The target was a blue (type 1) copper domain-containing protein from Actinomycetota.

Target sequence: MRLRLTLVLAALLVSSCSDDDSLDAFVEVEPEIVIETEALDVDIDALEEAATDTEAVVDEPAPIEIPDDALDLSGMDQVALDIQDNAFTQRVVVVSAGTEITWTNQGRNEHNVRPAVEGAFEPISTLDLAEKGDSASLVFETPGDFPYFCSLHGTATNGQTGRVIVVP

Starting minibinder sequence: SEEERQAAIKMLKEIRAMLEKADRFARRKVARYEENLPSPTNRRFFDMYMAQFLIVKGNLKRVNDALAELQ

Structure prediction before any mutation:
């Protein structure tokens, strides 16, 4: 039986990798460009002013209001959500703590899932949702309100955004 | 022939090893620049390495499919 064998030529990188040092050459030419950014504003004085009026009782979390249009998926062990090119299809969902939530890229663009509140959960990288059909999962163990967004197509508050509300 | 089939398998495995190294490199670079996408400079590098990652991913799929056909 004869199979048609198509040799796959990687782009420039694979050609450069024929020798061990080719890939290292890419690393060597990478400049220190990431340091020049100016987002280093540390406002310690503002933080100190906030501390004077804390009464501390503000730490009681507000009850989570569940929107009327939220999709109630509580009680399920696993939940499947879709990402389109311009939206998270199920924008607001309610799940039980411990539910495995899987996002599948149903569009043609790359996507990611990042917490709107930094550190609230481990983000899903663009590497994991790069192409149509790619999927990745998260498990939310702790009840709470978890807004999220795609950082390629939105911000924490605008554009391609979503929200997971986790109930006991 | 069997000789040609085995030579093709060997060549494809060598190409796969190179692609796997390129995949690790591209993944590391995408992860580095993905953390600060508001920066226009980081966005440009993110786009470049993301394109490289997708090319390598596609070529890995082709090589793995070809190996599955031959083995």
């Amino acid at each position: 039986m004869r199979l048609r064998l198509t040799l796959v030529l990687a782009a420039l990188l694979v050609s450069s990798c024929s020798d061990d040092d080719s890939l290292d050459a890419f690393v060597e030419v990478e400049p220190e460009i990431v340091i020049e950014t100016e987002a280093l504003d540390v406002d310690i004085d503002a933080l100190e002013e906030a501390a004077t009026d804390t009464e501390a009782v503000v730490d009681e979390p507000a009850p989570i209001e569940i929107p009327d249009d939220a999709l109630d998926l509580s009680g399920m062990d696993q939940v499947a959500l879709d990402i389109q090119d311009n939206a998270f299809t199920q924008r607001v969902v309610v799940v039980s703590a411990g539910t495995e939530i899987t996002w599948t890229n149903q569009g043609r663009n790359e996507h990611n899932v990042r917490p709107a509140v930094e550190g609230a959960f481990e983000p899903i990288s663009t590497l994991d949702l790069a192409e149509k059909g790619d999927s990745a999962s998260l498990v939310f163990e702790t009840p709470g309100d978890f807004p999220y967004f795609c950082s390629l197509h939105g911000t924490a508050t605008n554009g391609q955004t979503g929200r997971v509300i986790v109930v006991p | 022939s069997e000789e040609e089939r085995q030579a093709a398998i060997k060549m494809l495995k060598e190409i796969r090893a190179m692609l796997e190294k390129a995949d690790r490199f591209a993944r590391r670079k995408v992860a580095r620049y993905e953390e600060n996408l508001p920066s226009p400079t980081n966005r440009r590098f993110f786009d470049m390495y993301m394109a490289q990652f997708l090319i390598v991913k596609g070529n890995l799929k082709r090589v793995n499919d070809a190996l599955a056909e031959l083995q």

All structures and binding outcomes described here were predicted computationally, and none was measured in an assay.

## Step 1: positions 31, 32 and 51

The binder first received leucine in place of Ala31, glutamate in place of Arg32 and arginine in place of Ala51. This variant ranked far higher than the start and became the working design. Unlike the alanine, Leu31 reached target Leu127, probably extending the nonpolar cover provided by binder Arg27, Val30 and Phe53. Positions 32 and 51 had no persistent contact before or after. As the pose shifted, binder Glu34 gained a hydrogen bond to target Asn112, while packing against target Ser151 and Ala130 receded.

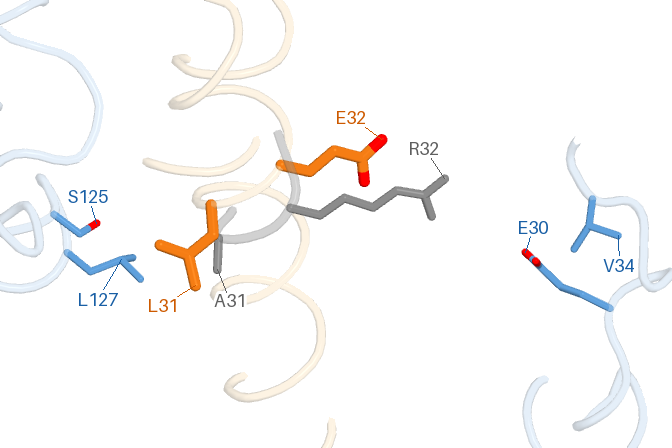
Leucine in place of Ala31 and glutamate in place of Arg32, with old side chains gray, new ones orange and target residues, including Ser125 and Leu127, blue. Here and below, any dashes link polar atoms that lie close in one sampled model; the text counts only contacts that most of the models share.

## Step 2: positions 27, 37 and 53

Phenylalanine in place of Arg27, tyrosine in place of Leu37 and valine in place of Phe53 were expected to reduce affinity greatly. No reliable complex emerged. Arg27 and Phe53 had rested against target Leu127, while Leu37, in the binder's loop, had grazed target Ser151 and Leu152. Disrupted packing around that Leu127 was a plausible cause.

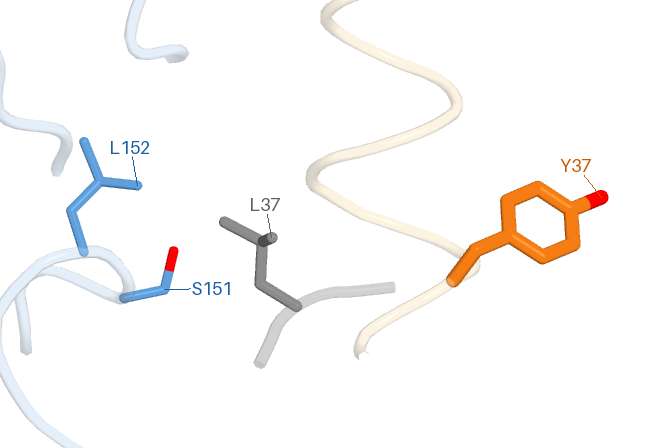
Tyrosine in place of Leu37, overlaid on the earlier pose beside target Ser151 and Leu152.

## Step 3: positions 27 and 35

With leucine in place of Arg27 and aspartate in place of Glu35, the binder ranked far lower and could not be placed with confidence. Arg27 had lain against target Leu127, and Glu35 had formed a salt bridge with target Arg114. Aspartate kept the charge but, being one methylene shorter, may have lacked the reach.

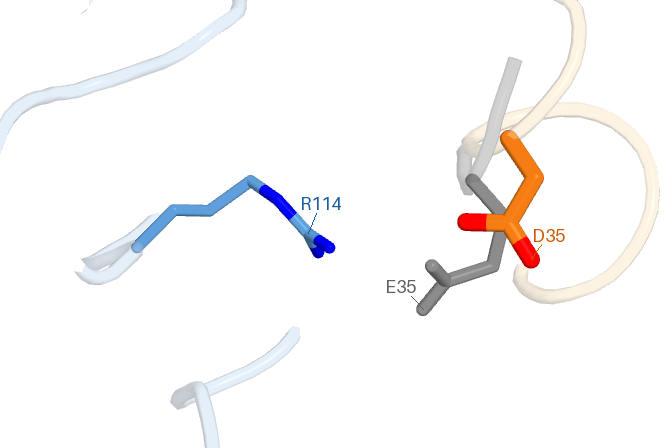
Aspartate in place of Glu35, overlaid on the earlier pose with target Arg114.

## Step 4: positions 45 and 46

Arginine in place of Phe45 and histidine in place of Phe46, both in the second helix, were expected to enhance affinity and were kept. Position 45 remained without a steady partner. Phe46 had touched target Thr126 and Leu152, whereas His46 kept only the threonine, whose hydroxyl may have suited a more polar ring. The shifted binder regained packing between its Leu37 and target Ser151, but lost polar contacts with target Asn112 and Asp134, so the contacts did not clearly explain the gain.

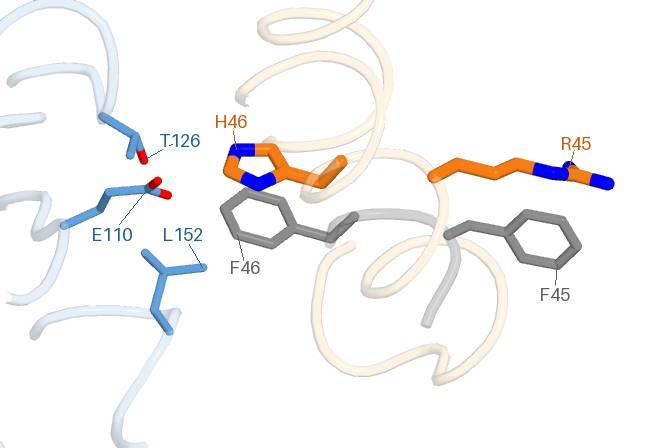
Histidine in place of Phe46 and arginine in place of Phe45, with target Glu110, Thr126 and Leu152.

## Step 5: positions 7 and 54

A variant carrying lysine in place of Ala7 and lysine in place of Leu54 ranked lower and was discarded. Position 7 stayed out of contact. Leu54 had leaned on target Glu131, but Lys54 paired with target Glu110. The working design's salt bridges from Arg51 to target Glu110 and from Lys57 to target Glu131 disappeared, suggesting that the added charge competed with existing pairings.

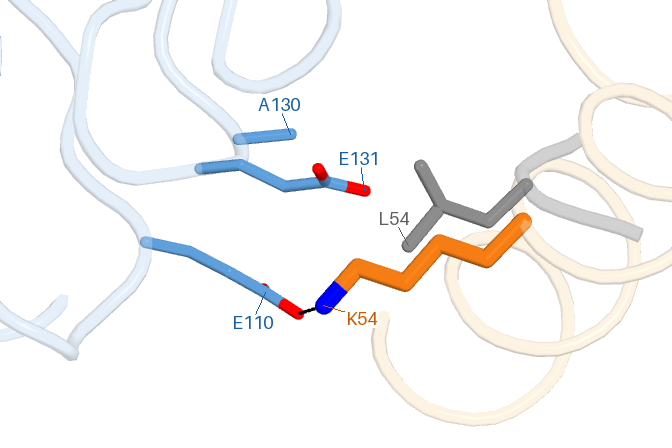
Lysine in place of Leu54, with target Glu110, Ala130 and Glu131.

## Step 6: positions 18 and 63

Leucine in place of Met18 and leucine in place of Val63 left predicted affinity about the same and were not adopted. Although the pose moved, neither position held a lasting target contact before or after these conservative mutations.

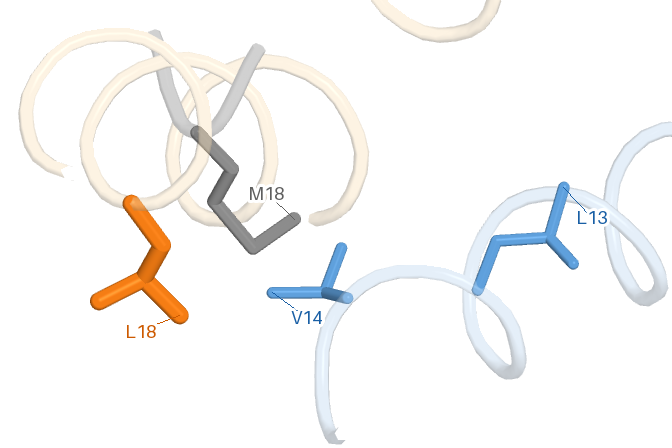
Leucine in place of Met18, with target Leu13 and Val14.

## Step 7: positions 62 and 63

The ranking was essentially unchanged by tyrosine in place of Arg62 and arginine in place of Val63, and the working design stood. Neither the old nor the new side chains engaged the target consistently, which may explain why such different chemistry was tolerated.

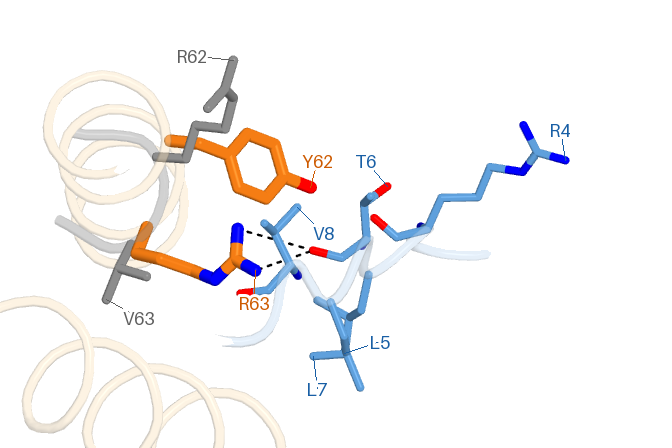
Tyrosine in place of Arg62 and arginine in place of Val63, with target Arg4 through Val8.

## Step 8: positions 27 and 43

Leucine in place of Arg27, now paired with leucine in place of Arg43, was expected to reduce affinity sharply. The variant had no dependable pose. In the working design, Arg43 had packed against target Leu152 and hydrogen-bonded to its backbone, a bond that a leucine side chain could not supply. Arg27 had covered target Leu127, so either mutation could have been responsible.

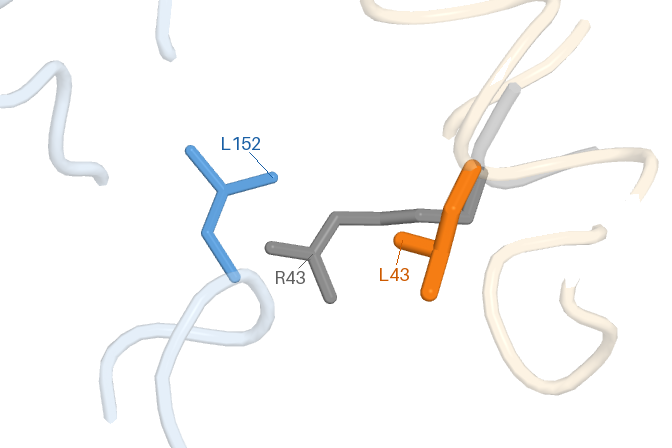
Leucine in place of Arg43, superimposed on the earlier pose with target Leu152.

## Step 9: positions 11, 55 and 59

Phenylalanine in place of Met11, arginine in place of Ile55 and valine in place of Asn59 ranked about level with the working design and were dropped. Of the old residues, only Asn59 had brushed the target, at Leu12, and none of the new ones found a stable partner. A salt bridge appeared between binder Glu69 and target Arg4 without evident benefit.

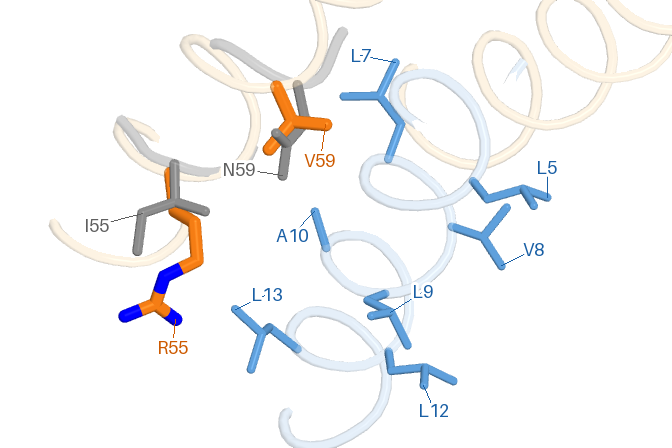
Arginine in place of Ile55 and valine in place of Asn59, with target residues including Val8 and Leu12.

## Step 10: positions 22, 51 and 62

The binder ranked far lower with glycine in place of Ala22, proline in place of Arg51 and valine in place of Arg62. Its placement became uncertain. Only Arg51 had held a regular contact, the salt bridge to target Glu110. Proline removed that charge, and since both proline and glycine tend to destabilize helices, the fold itself may have suffered.

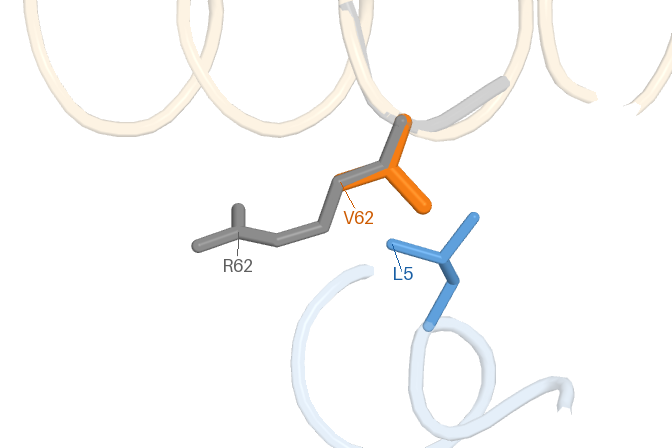
Valine in place of Arg62, overlaid on the earlier pose with target Leu5.

## Step 11: positions 52 and 57

Methionine in place of Gln52 and arginine in place of Lys57 were expected to enhance affinity and entered the working design. Position 52 made no sustained contact in either form. Lys57 had paired with target Glu131 alone, whereas Arg57 also bridged to target Asp134. Its broad guanidinium group may have fitted this acidic patch better, although its contribution was not isolated.

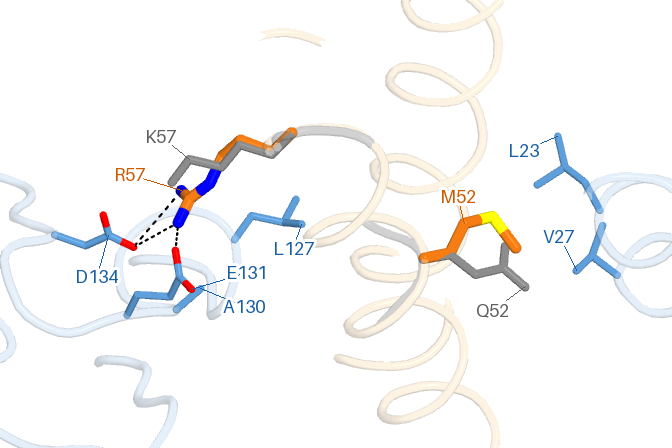
Arginine in place of Lys57 and methionine in place of Gln52, with the old binder overlaid on the new pose near target Glu131 and Asp134.

## Step 12: positions 1 and 62

Isoleucine in place of Ser1 and leucine in place of Arg62 made no appreciable difference to the ranking and were set aside. Both positions lacked steady contacts before and after, so the added hydrophobic surface apparently went unused.

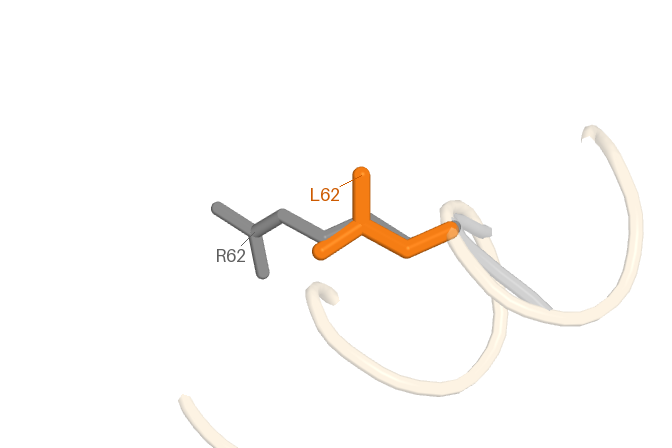
Leucine in place of Arg62, with the old binder overlaid on the new pose and no target residue nearby.

## Step 13: positions 38 and 59

With alanine in place of Pro38 and aspartate in place of Asn59, the binder ranked higher, and both mutations were carried forward. Loop position 38 remained out of contact. Asn59 had by then only skimmed target Leu13 and Ser16, whereas Asp59 settled against target Val8, and binder Leu12 met target Leu5. Aspartate is no natural partner for valine, so the gain may have reflected the shifted pose or altered loop.

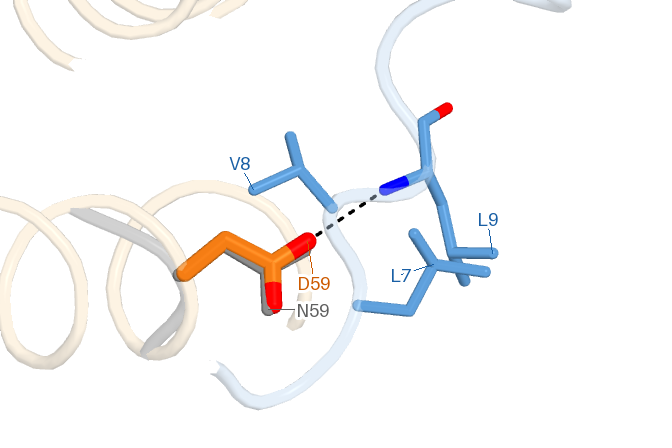
Aspartate in place of Asn59, with the old binder overlaid on the new pose beside target Leu7, Val8 and Leu9.

## Step 14: positions 46 and 57

Phenylalanine in place of His46 and lysine in place of Arg57, both reversions, were expected to reduce affinity and were rejected. Lys57 preserved the bridges to target Glu131 and Asp134, so arginine was not required to span them. Phe46 kept target Thr126 and regained target Leu152, but binder Arg43 lost its hold on that leucine and binder Glu34 its packing on the threonine. The larger ring may have displaced more useful contacts.

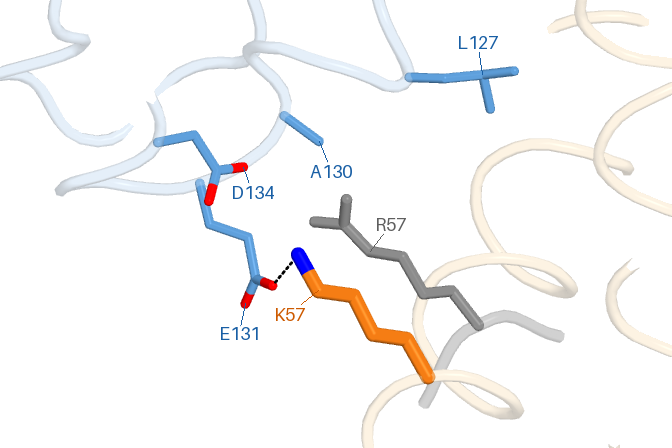
Lysine in place of Arg57, with target Leu127, Ala130, Glu131 and Asp134.

## Step 15: positions 34 and 43

Serine in place of Glu34 and leucine in place of Arg43 ranked far lower. Glu34 had packed against and hydrogen-bonded to target Ser125 and Thr126, including the latter's backbone, while Arg43 had bonded to the backbone of target Leu152. Neither replacement maintained a contact. Binder Glu35 also lost target Arg114, and binder Met50 lost target Glu110, suggesting that the long polar side chains had helped position their neighbours.

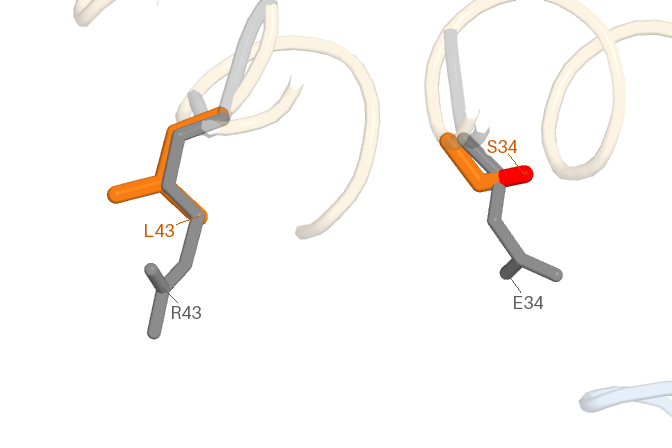
Serine in place of Glu34 and leucine in place of Arg43, with the old binder overlaid on the new pose and no target residue nearby.

## Step 16: positions 27 and 57

A large reduction in affinity was expected from tyrosine in place of Arg27 and asparagine in place of Arg57. No trustworthy pose was found. Short, neutral asparagine could not reproduce the salt bridges to target Glu131 and Asp134, and a rigid ring may have fitted target Leu127 less well than the flexible arginine had.

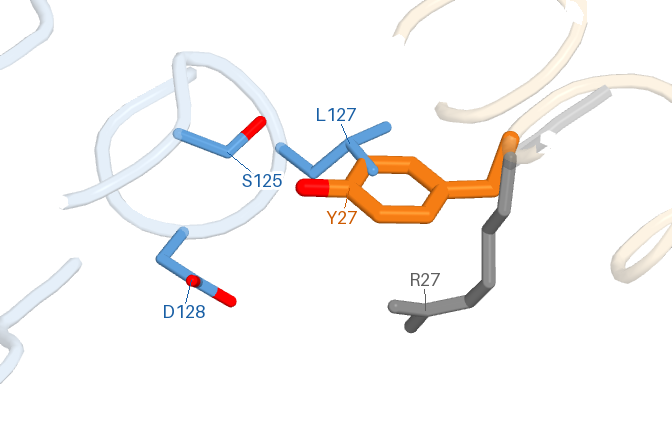
Tyrosine in place of Arg27, superimposed on the earlier pose with target Ser125, Leu127 and Asp128.

## Step 17: positions 34 and 70

Given glutamine in place of Glu34 and tyrosine in place of Leu70, the binder ranked far lower, with no well-defined binding mode. Glutamine kept the length but not the charge, hinting that the hydroxyls of target Ser125 and Thr126 favored a carboxylate acceptor. Leu70 had touched target Leu3, however, so its mutation may also have contributed.

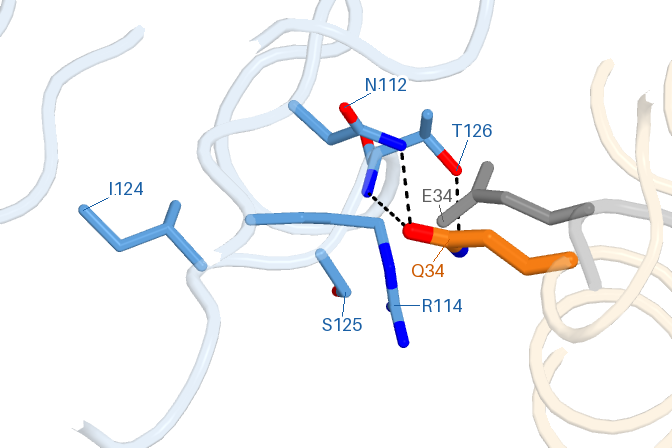
Glutamine in place of Glu34, with target Asn112, Arg114, Ser125 and Thr126.

## Step 18: positions 19 and 31

Phenylalanine in place of Leu19 and alanine in place of Leu31 were expected to reduce affinity and were not retained. Ala31 no longer reached target Leu127, supporting a role for leucine in step 1, although Phe19, uninvolved in binding like its predecessor, could have acted indirectly. Binder His46 gained contacts with target Thr126 and Leu152, while binder Leu12 and Glu34 lost packing.

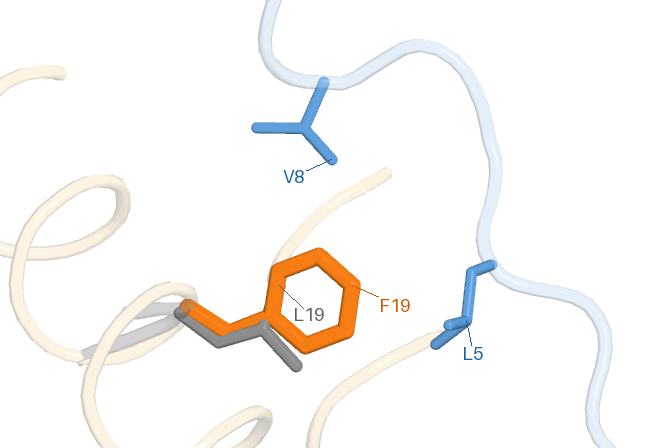
Phenylalanine in place of Leu19, with the old binder overlaid on the new pose near target Leu5 and Val8.

## Step 19: positions 40 and 58

Alanine in place of Pro40 and alanine in place of Gly58 ranked about the same and were not taken up. Neither site in the second helix engaged the target before or after. Binder Arg62 gained a hydrogen bond to target Thr6, while packing against target Leu3 and Leu5 lapsed.

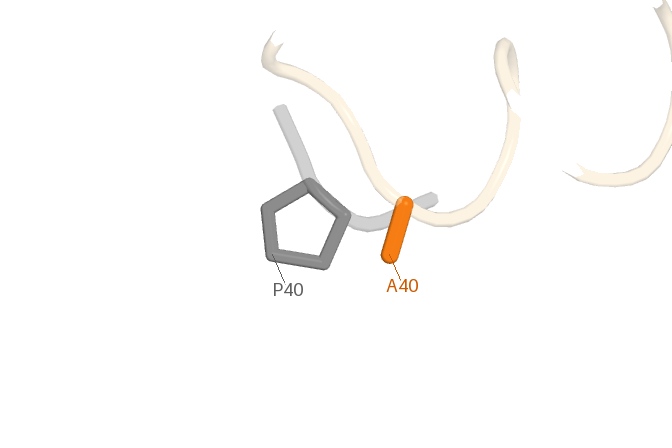
Alanine in place of Pro40, with no target residue close enough to show.

## The final design and the target's preferences

The best design was that of step 13, which ranked far higher than the start and had a confidently predicted interface. It retained the new residues Leu31, Glu32, Ala38, Arg45, His46, Arg51, Met52, Arg57 and Asp59.

Final sequence: SEEERQAAIKMLKEIRAMLEKADRFARRKVLEYEENLASPTNRRRHDMYMRMFLIVRGDLKRVNDALAELQ

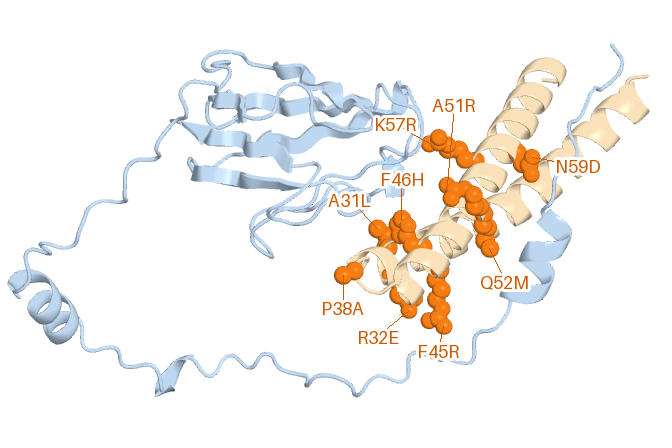
The final complex, with the target pale blue, the binder pale orange and side chains differing from the start as orange spheres.

Because mutations always came in groups, individual roles remained inferences. The predictions favored enclosing target Leu127 with binder Arg27, Val30, Leu31 and Phe53. Beside this cluster, they favored a long carboxylate at binder position 34 for target Ser125 and Thr126, and another at 35 for target Arg114. On the second helix, the preferred binder offered Arg43 to the backbone of target Leu152, His46 and Met50 to target Thr126, and positive charges at 51 for target Glu110 and at 57 for target Glu131 and Asp134, with an uncharged Leu54 between them.

The changes to avoid, by these predictions, were replacing binder Arg27 with leucine or an aromatic residue, shrinking Leu31, shortening or neutralizing the charged interface residues, adding lysine at 54 and introducing helix breakers. Contacts with the target's hydrophobic N-terminal stretch came and went, and most mutations near it offered no predicted advantage.